The target is a tail fiber protein from Enterobacterales.

Target sequence: MASVITVDFEKWKAQQAAAGKPVVLDEFVFAYVPDLDPALAINRDEKLPAESHIVHRQAVNKTGLASENAVAYSVTLGTEVGHFDFNWIGLINKASGIIGMITHAPTQKKIKTANGLQGNVLTRSFLLEFEGGSQRDRYYDDGGNLAD

Starting binder, the first working design: GEYIVRDAQGRIVAVFSERYMNRLFDFFPDFFGLEPNDPPDVEVPVARLEPDGRTISYTLVWDGNRFRLVQ

Co-folded model of the target and the binder:
Amino acid sequence: MASVITVDFEKWKAQQAAAGKPVVLDEFVFAYVPDLDPALAINRDEKLPAESHIVHRQAVNKTGLASENAVAYSVTLGTEVGHFDFNWIGLINKASGIIGMITHAPTQKKIKTANGLQGNVLTRSFLLEFEGGSQRDRYYDDGGNLAD
Amino acid sequence: GEYIVRDAQGRIVAVFSERYMNRLFDFFPDFFGLEPNDPPDVEVPVARLEPDGRTISYTLVWDGNRFRLVQ
């Protein structure tokens, strides 16, 4: 399983900050991409899959600050949602179409309750974190201090 | 106490302190309202963007009692 924050989002976030506008990610997109290898690194320039591969869209239902520099966005797919497979998840700004974060995953199944069989419930929450330091990729200090 | 994140070649790309990771481990159960022995299908993909443009990625997975880091 691999994830990226996109180049488009990084640019858009800077534009929003310069304009004094909020940065909003408000929709999860689920897709089944044929022949996707979730062990491979994701290109940060990746775009939405073809519309024919998108299997579900649902609004973010919860957000929170995990730290000063980390925002969590959550969606829960209830037993009313399904049936589909997915191996691709994106978190977008619906109004602009900007993708914030992409995850490639092993194929997973969403099953709707039907015919006396109970479906499953899935919760997916993307955590986006931005590092302020430049040369600290081997060490982090949880108080914002640099490790020396 | 440290959490090591590696790339596909096995190279270390991040080292997180226990204190740093425990903030995330404490945050998400409250965020989701999870209790011990509650086995929901809950996954938290994490993307951390470094100033040099690299993304560090890992997943937090609920094991029924706590979150743990998985690559």

All structures and outcomes here are computed rather than measured, with each effect judged by comparing predicted interfaces.

Trial 1. Would the binder mutation I12V tighten or loosen the grip on the target?

Result: Neither, by prediction, so Ile12 stays. This binder loop residue has no lasting contact with the target, and the smaller valine only grazes target Asp141.

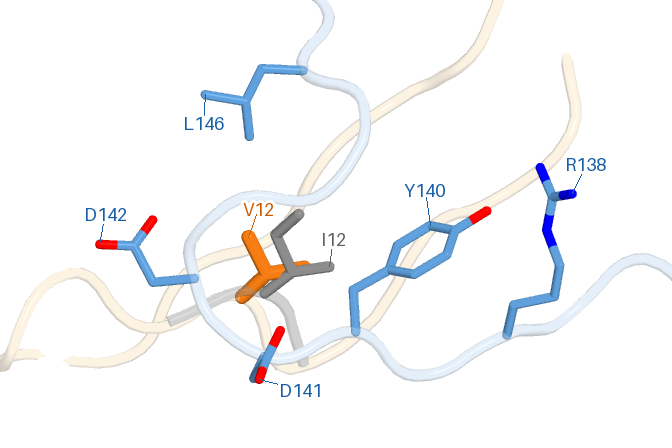
I12V near target Tyr140 and Asp141, with the old side chain gray, the new one orange and target residues blue. Only one of the repeated predictions is pictured each time, with dashes for its possible hydrogen bonds; the text goes by what most predictions agree on, which may be fewer bonds.

Trial 2. Rank L49F against the working design: which binds more strongly?

Result: The working design, by a wide predicted margin. In binder strand 3, Leu49 rests against target Ile5, Glu10 and Phe130 and makes backbone hydrogen bonds with Glu129 and Glu131. Phenylalanine contacts only target Glu10 and Arg44 and loses those bonds, suggesting that the ring is too bulky to let the backbones pair.

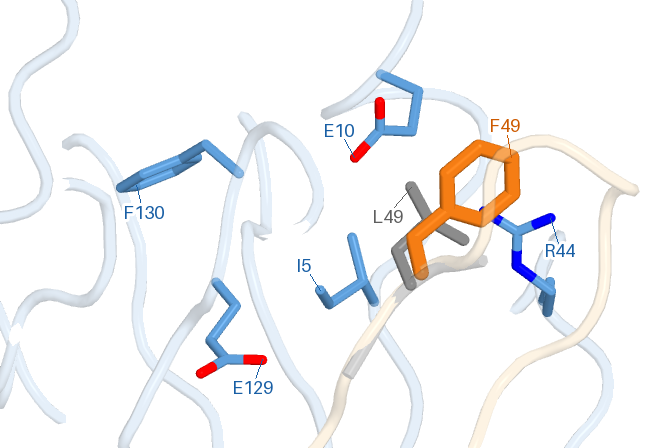
L49F among target Ile5, Glu10, Arg44 and Phe130.

Trial 3. True or false: the variant with F32W, R48H and E50R binds less tightly than the working design?

Result: True, it is predicted to bind far less tightly. In the binder's helix, Trp32 trades packing against target Thr123 and Ser125 for a hydrogen bond to Ser74. On binder strand 3, His48 gives up salt bridges to target Glu129 and Glu131, although binder Arg50 forms one with Glu129. The binder shifts, and no single mutation can be blamed.

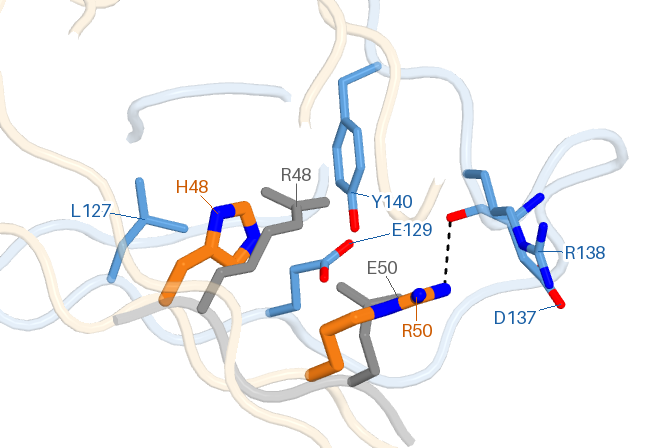
R48H and E50R near target Leu127 and Glu129, with the old binder laid onto the new pose.

Trial 4. Do F27L, V44I and R48A together leave binding intact?

Result: No, they severely impair predicted binding. Originally, binder Phe27 lies across target residues 64 to 66, binder Val44 meets target Ser125, and binder Arg48 pairs with two target glutamates. Alanine cannot make those salt bridges, but the variant cannot be placed reliably, so its contacts are unknown.

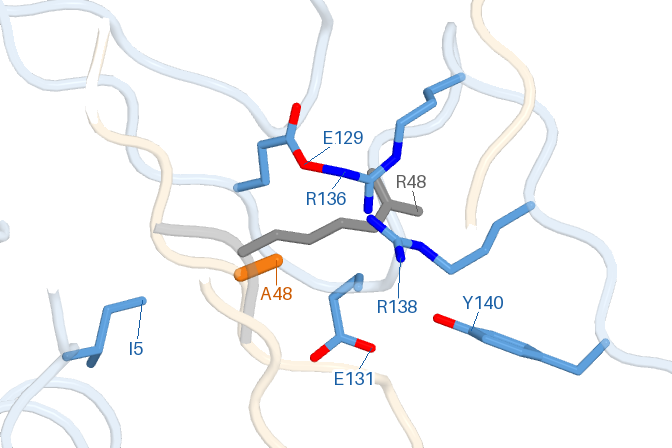
R48A near target Glu129 and Glu131.

Trial 5. Is A47T likely to make the binder stickier?

Result: No, it is predicted to be far less sticky. Binder Ala47, in strand 3, nestles against target Val4, Ile5 and Met101. The variant finds no dependable placement, but threonine's hydroxyl would plausibly be costly to bury among these nonpolar side chains.

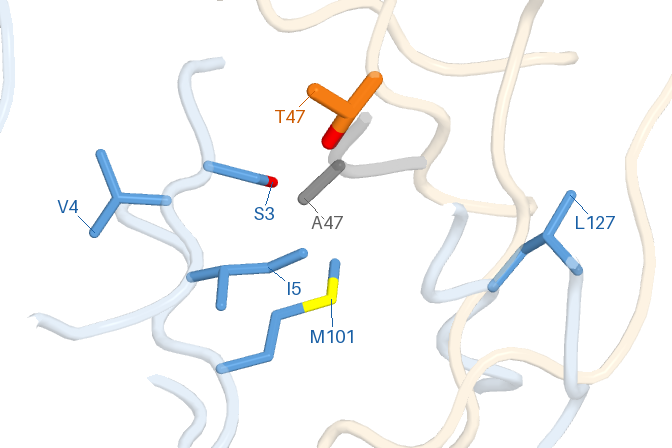
A47T near target Val4, Ile5 and Met101, with the variant laid onto the earlier design's pose.

Trial 6. Is binding preserved, improved or reduced following V13E?

Result: Greatly reduced, in the prediction. Val13, in binder strand 2, only brushes target Asp137, and glutamate finds no steady partner. Yet the binder moves, and its helix loses contacts with target Gly64 and Glu129. The local contacts do not explain so large an effect.

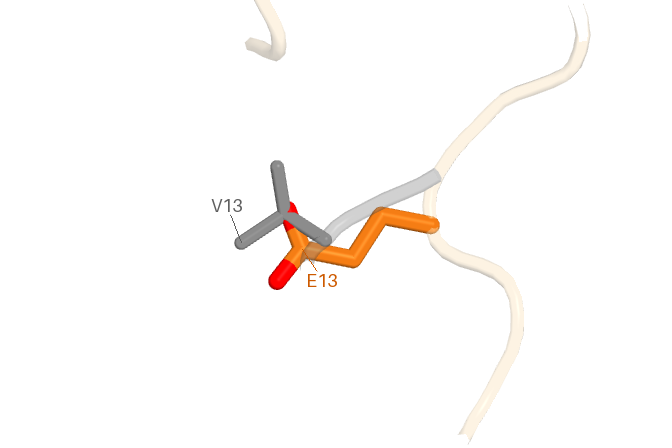
V13E, with no target residue close enough to be drawn.

Trial 7. Would F27L, E43Q and P45D tighten or loosen the grip?

Result: They are predicted to loosen it. Binder Leu27 no longer reaches the patch that phenylalanine covers. In binder strand 3, neutral Gln43 loses the salt bridge to target Arg124, while Asp45 adds a backbone bond to target Ser125 but sets a charge against Phe126. Any of the three could contribute.

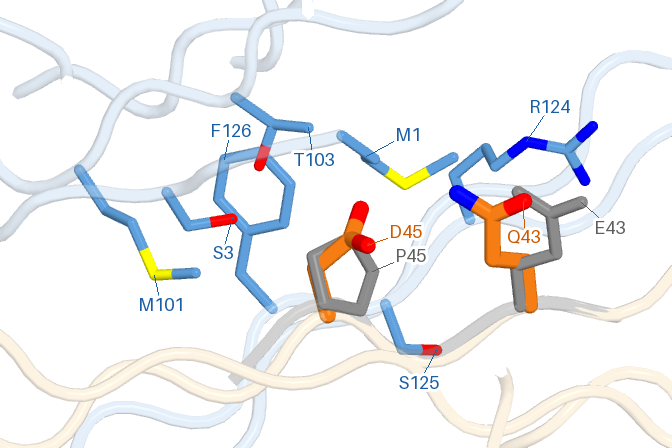
P45D and E43Q near target Thr103, Arg124 and Phe126.

Trial 8. Which binds more strongly, the P45H variant or the working design?

Result: The variant is predicted to be stronger and becomes the working design. Binder His45 keeps proline's contacts with target Thr103, Phe126 and Leu127, reaches Met1 and adds a backbone hydrogen bond to Ser125. Proline lacks a backbone NH, so replacing it probably completes the pairing between strands, outweighing a lost hydrogen bond from binder Glu43 to target Gln108. Aspartate makes the same backbone bond in trial 7, where its charge or the accompanying mutations may mask the benefit.

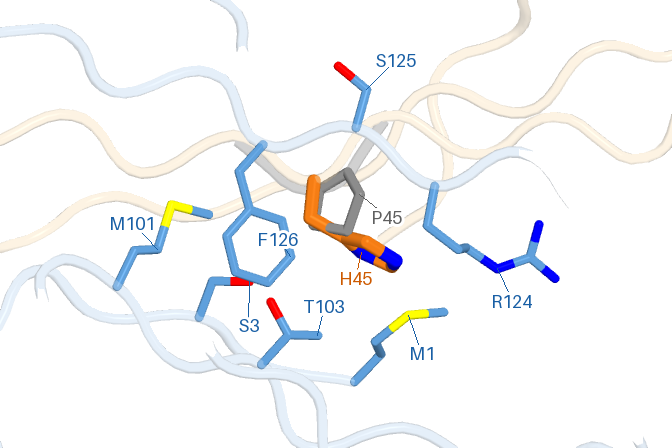
P45H near target Met1, Thr103, Ser125 and Phe126.

Trial 9. True or false: A47V weakens the working design's hold?

Result: False, predicted binding is roughly equal, and Ala47 stays. Valine keeps alanine's contacts and adds target Ser3, while a few contacts elsewhere lapse. Since valine and threonine are similar in shape, polarity seems the likelier problem in trial 5, though that variant also lacks binder His45.

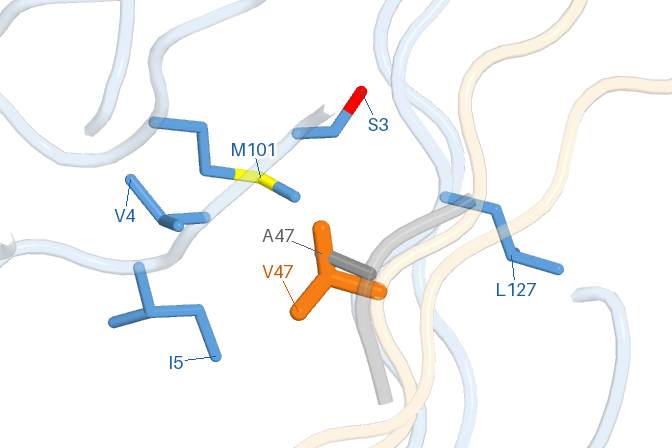
A47V near target Ser3, Val4, Ile5 and Met101.

Trial 10. Does I56W leave binding intact?

Result: No, it impairs modelled binding. Neither side chain at this position in binder strand 4 steadily touches the target, but nearby Gly53 and Thr55 lose their hold on target Arg44 and Val4, respectively. The large ring may disturb the binder's own packing.

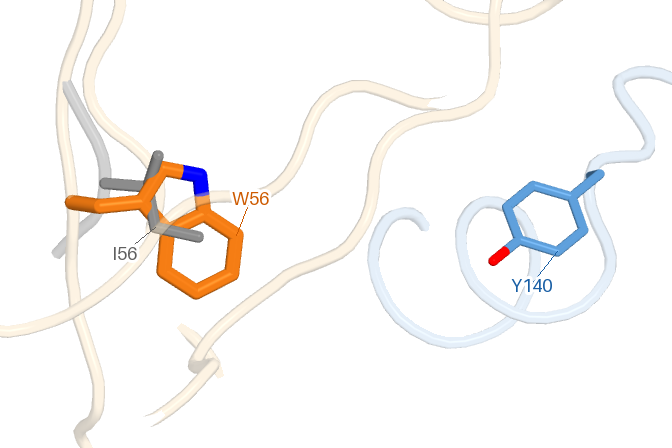
I56W with target Tyr140.

Trial 11. Are A14L, R23Y and D41S likely to make the binder stickier?

Result: No, it is expected to be much less sticky. Leu14, in binder strand 2, meets target Arg138, and Tyr23, in the binder's helix, bonds to the backbone of target Ala66. In strand 3, binder Ser41 replaces a salt bridge to target Arg124 with a hydrogen bond. The helix also loses packing against target Leu127, and the new contacts apparently fail to compensate.

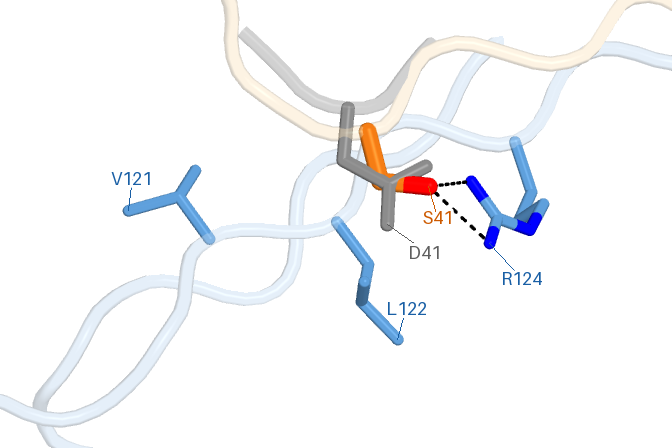
D41S near target Val121, Leu122 and Arg124.

Trial 12. Is binding preserved, improved or reduced following A8P, L24R and P40V?

Result: Improved, by prediction, and all three join the working design. In the binder's helix, Arg24 still leans on target Leu127 and adds a salt bridge to Glu129, a pair well suited to arginine's long stem and charged tip. Binder Pro8, in a loop, settles against target Ala39, while binder Val40, in strand 3, makes no lasting contact. The salt bridge is an attractive explanation, but no variant isolates it.

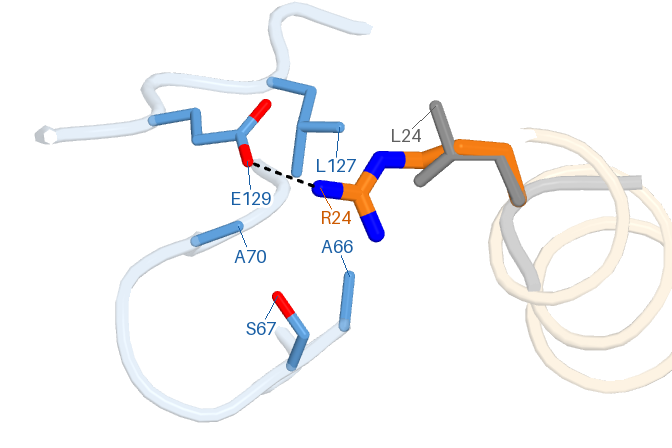
L24R near target Leu127 and Glu129.

Trial 13. Would R24N, F32H and D52Y tighten or loosen the grip?

Result: They loosen the predicted grip sharply. The short binder Asn24 loses both target Leu127 and Glu129. Binder His32 hydrogen-bonds to target Ser125 but no longer packs against Ser74, and binder loop position 52 stays out of contact. The two helix mutations are the likelier causes, though their effects cannot be separated.

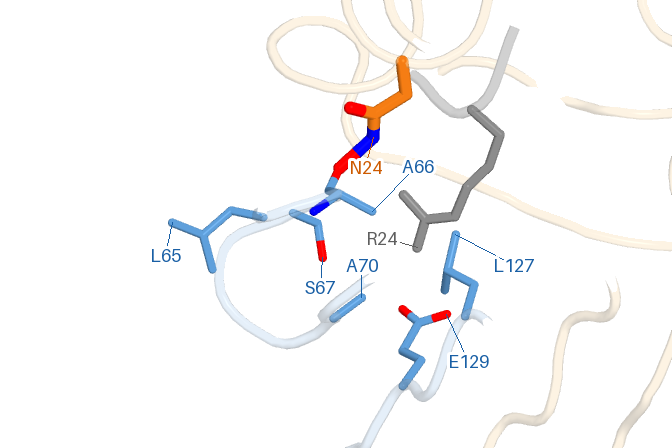
R24N near target Leu65, Ala66, Leu127 and Glu129.

Trial 14. Rank the variant with V15I, F27R and F32V against the working design: which binds more strongly?

Result: The working design is predicted to bind far more strongly. Ile15, in binder strand 2, loses target Tyr139. In the binder's helix, Arg27 leaves target residues 64 to 66, and Val32 retains only target Thr123. Removing two rings probably strips away too much packing surface.

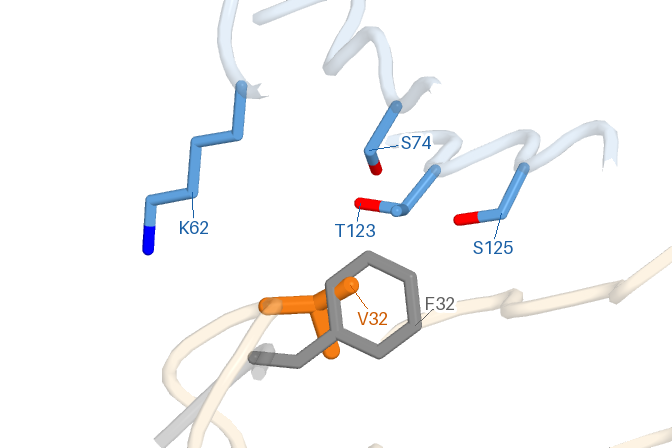
F32V near target Ser74, Thr123 and Ser125.

Trial 15. True or false: with A14S, D41L and S57E, the binder holds less tightly?

Result: True, computed binding is weaker. Binder Leu41 keeps its contacts with target Leu122 and Thr123 but cannot form the salt bridge to Arg124. Binder Ser14 remains peripheral, and Glu57, in strand 4, keeps target Ser3 while adding Ala2. As in trial 11, the lost charge pair is a suspect, though never tested alone.

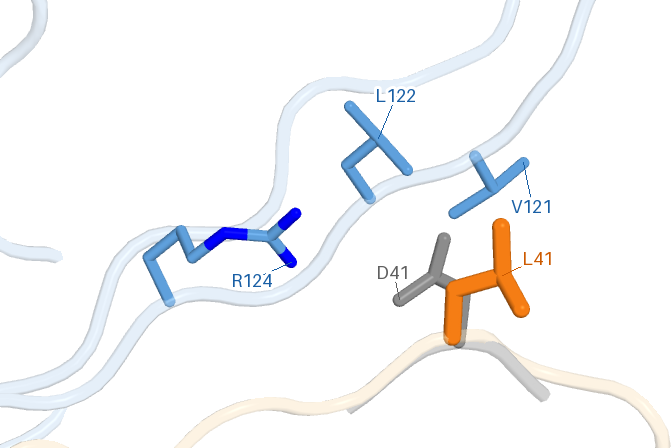
D41L near target Leu122 and Arg124.

Trial 16. Does F16L leave binding intact?

Result: Yes, predicted binding is essentially untouched, and Phe16 stays. Either side chain in binder strand 2 merely skims target Asp137, so the ring seems to add little.

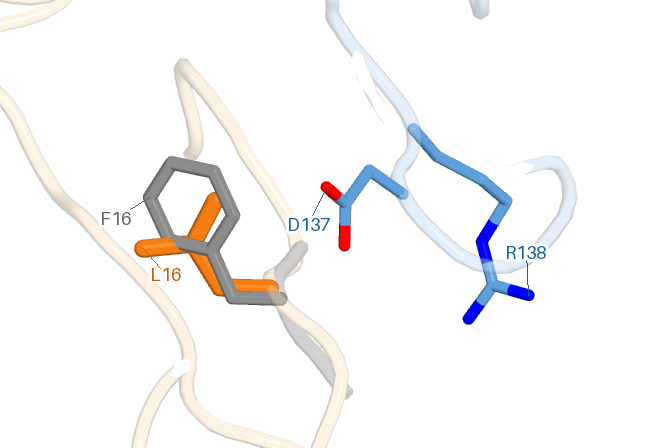
F16L near target Asp137 and Arg138.

Trial 17. Are R23W, F31E and I56P likely to make the binder stickier?

Result: No, it is predicted to be far less sticky. Phe31, in the binder's helix, covers target residues 62 to 64, Ala72 and Ser74, whereas glutamate holds none of them. The binder shifts, its Trp23 takes over part of that patch, and its Tyr20 loses target Glu129. Binder Pro56 makes no steady contact but could distort strand 4, so the cause may be shared.

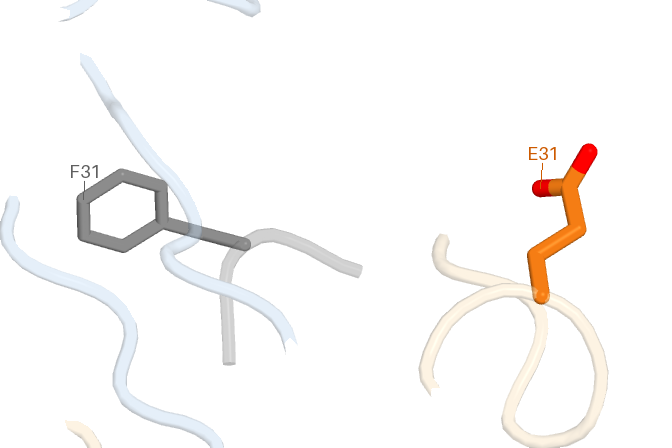
F31E, with the old binder laid onto the new pose and no target residue close enough to be drawn.

The best design carries A8P, L24R, P40V and P45H. Its interface is confidently modelled, and it is predicted to bind far better than the start.

Final sequence: GEYIVRDPQGRIVAVFSERYMNRRFDFFPDFFGLEPNDPVDVEVHVARLEPDGRTISYTLVWDGNRFRLVQ

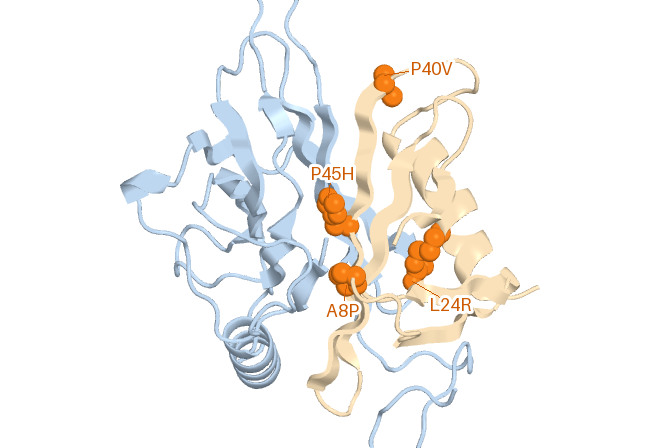
The final complex, with the target pale blue, the binder pale orange and the side chains that differ from the start as orange spheres.

What, then, does this target want? The predictions favor a binder strand, residues 41 to 49, that pairs its backbone with target residues 123 to 131. Along that strand they favor acids at 41 and 43 facing target Arg124, histidine over proline at 45, a small nonpolar residue at 47, arginine at 48 facing target Glu129, and leucine at 49. On the binder's helix they favor phenylalanines at 27, 28, 31 and 32 to cover the target's sheet, with Tyr20 and Arg24 engaging target Glu129. The preferences at 45, 47 and 49 rest on single mutations, and the others on contacts or combined changes.

The predictions argue against a polar side chain at binder position 47, a bulky ring at 49, and giving up the helix's phenylalanines or the salt bridges. They also disfavor an acid at 13 and extra bulk at 56, even though those binder positions hardly meet the target.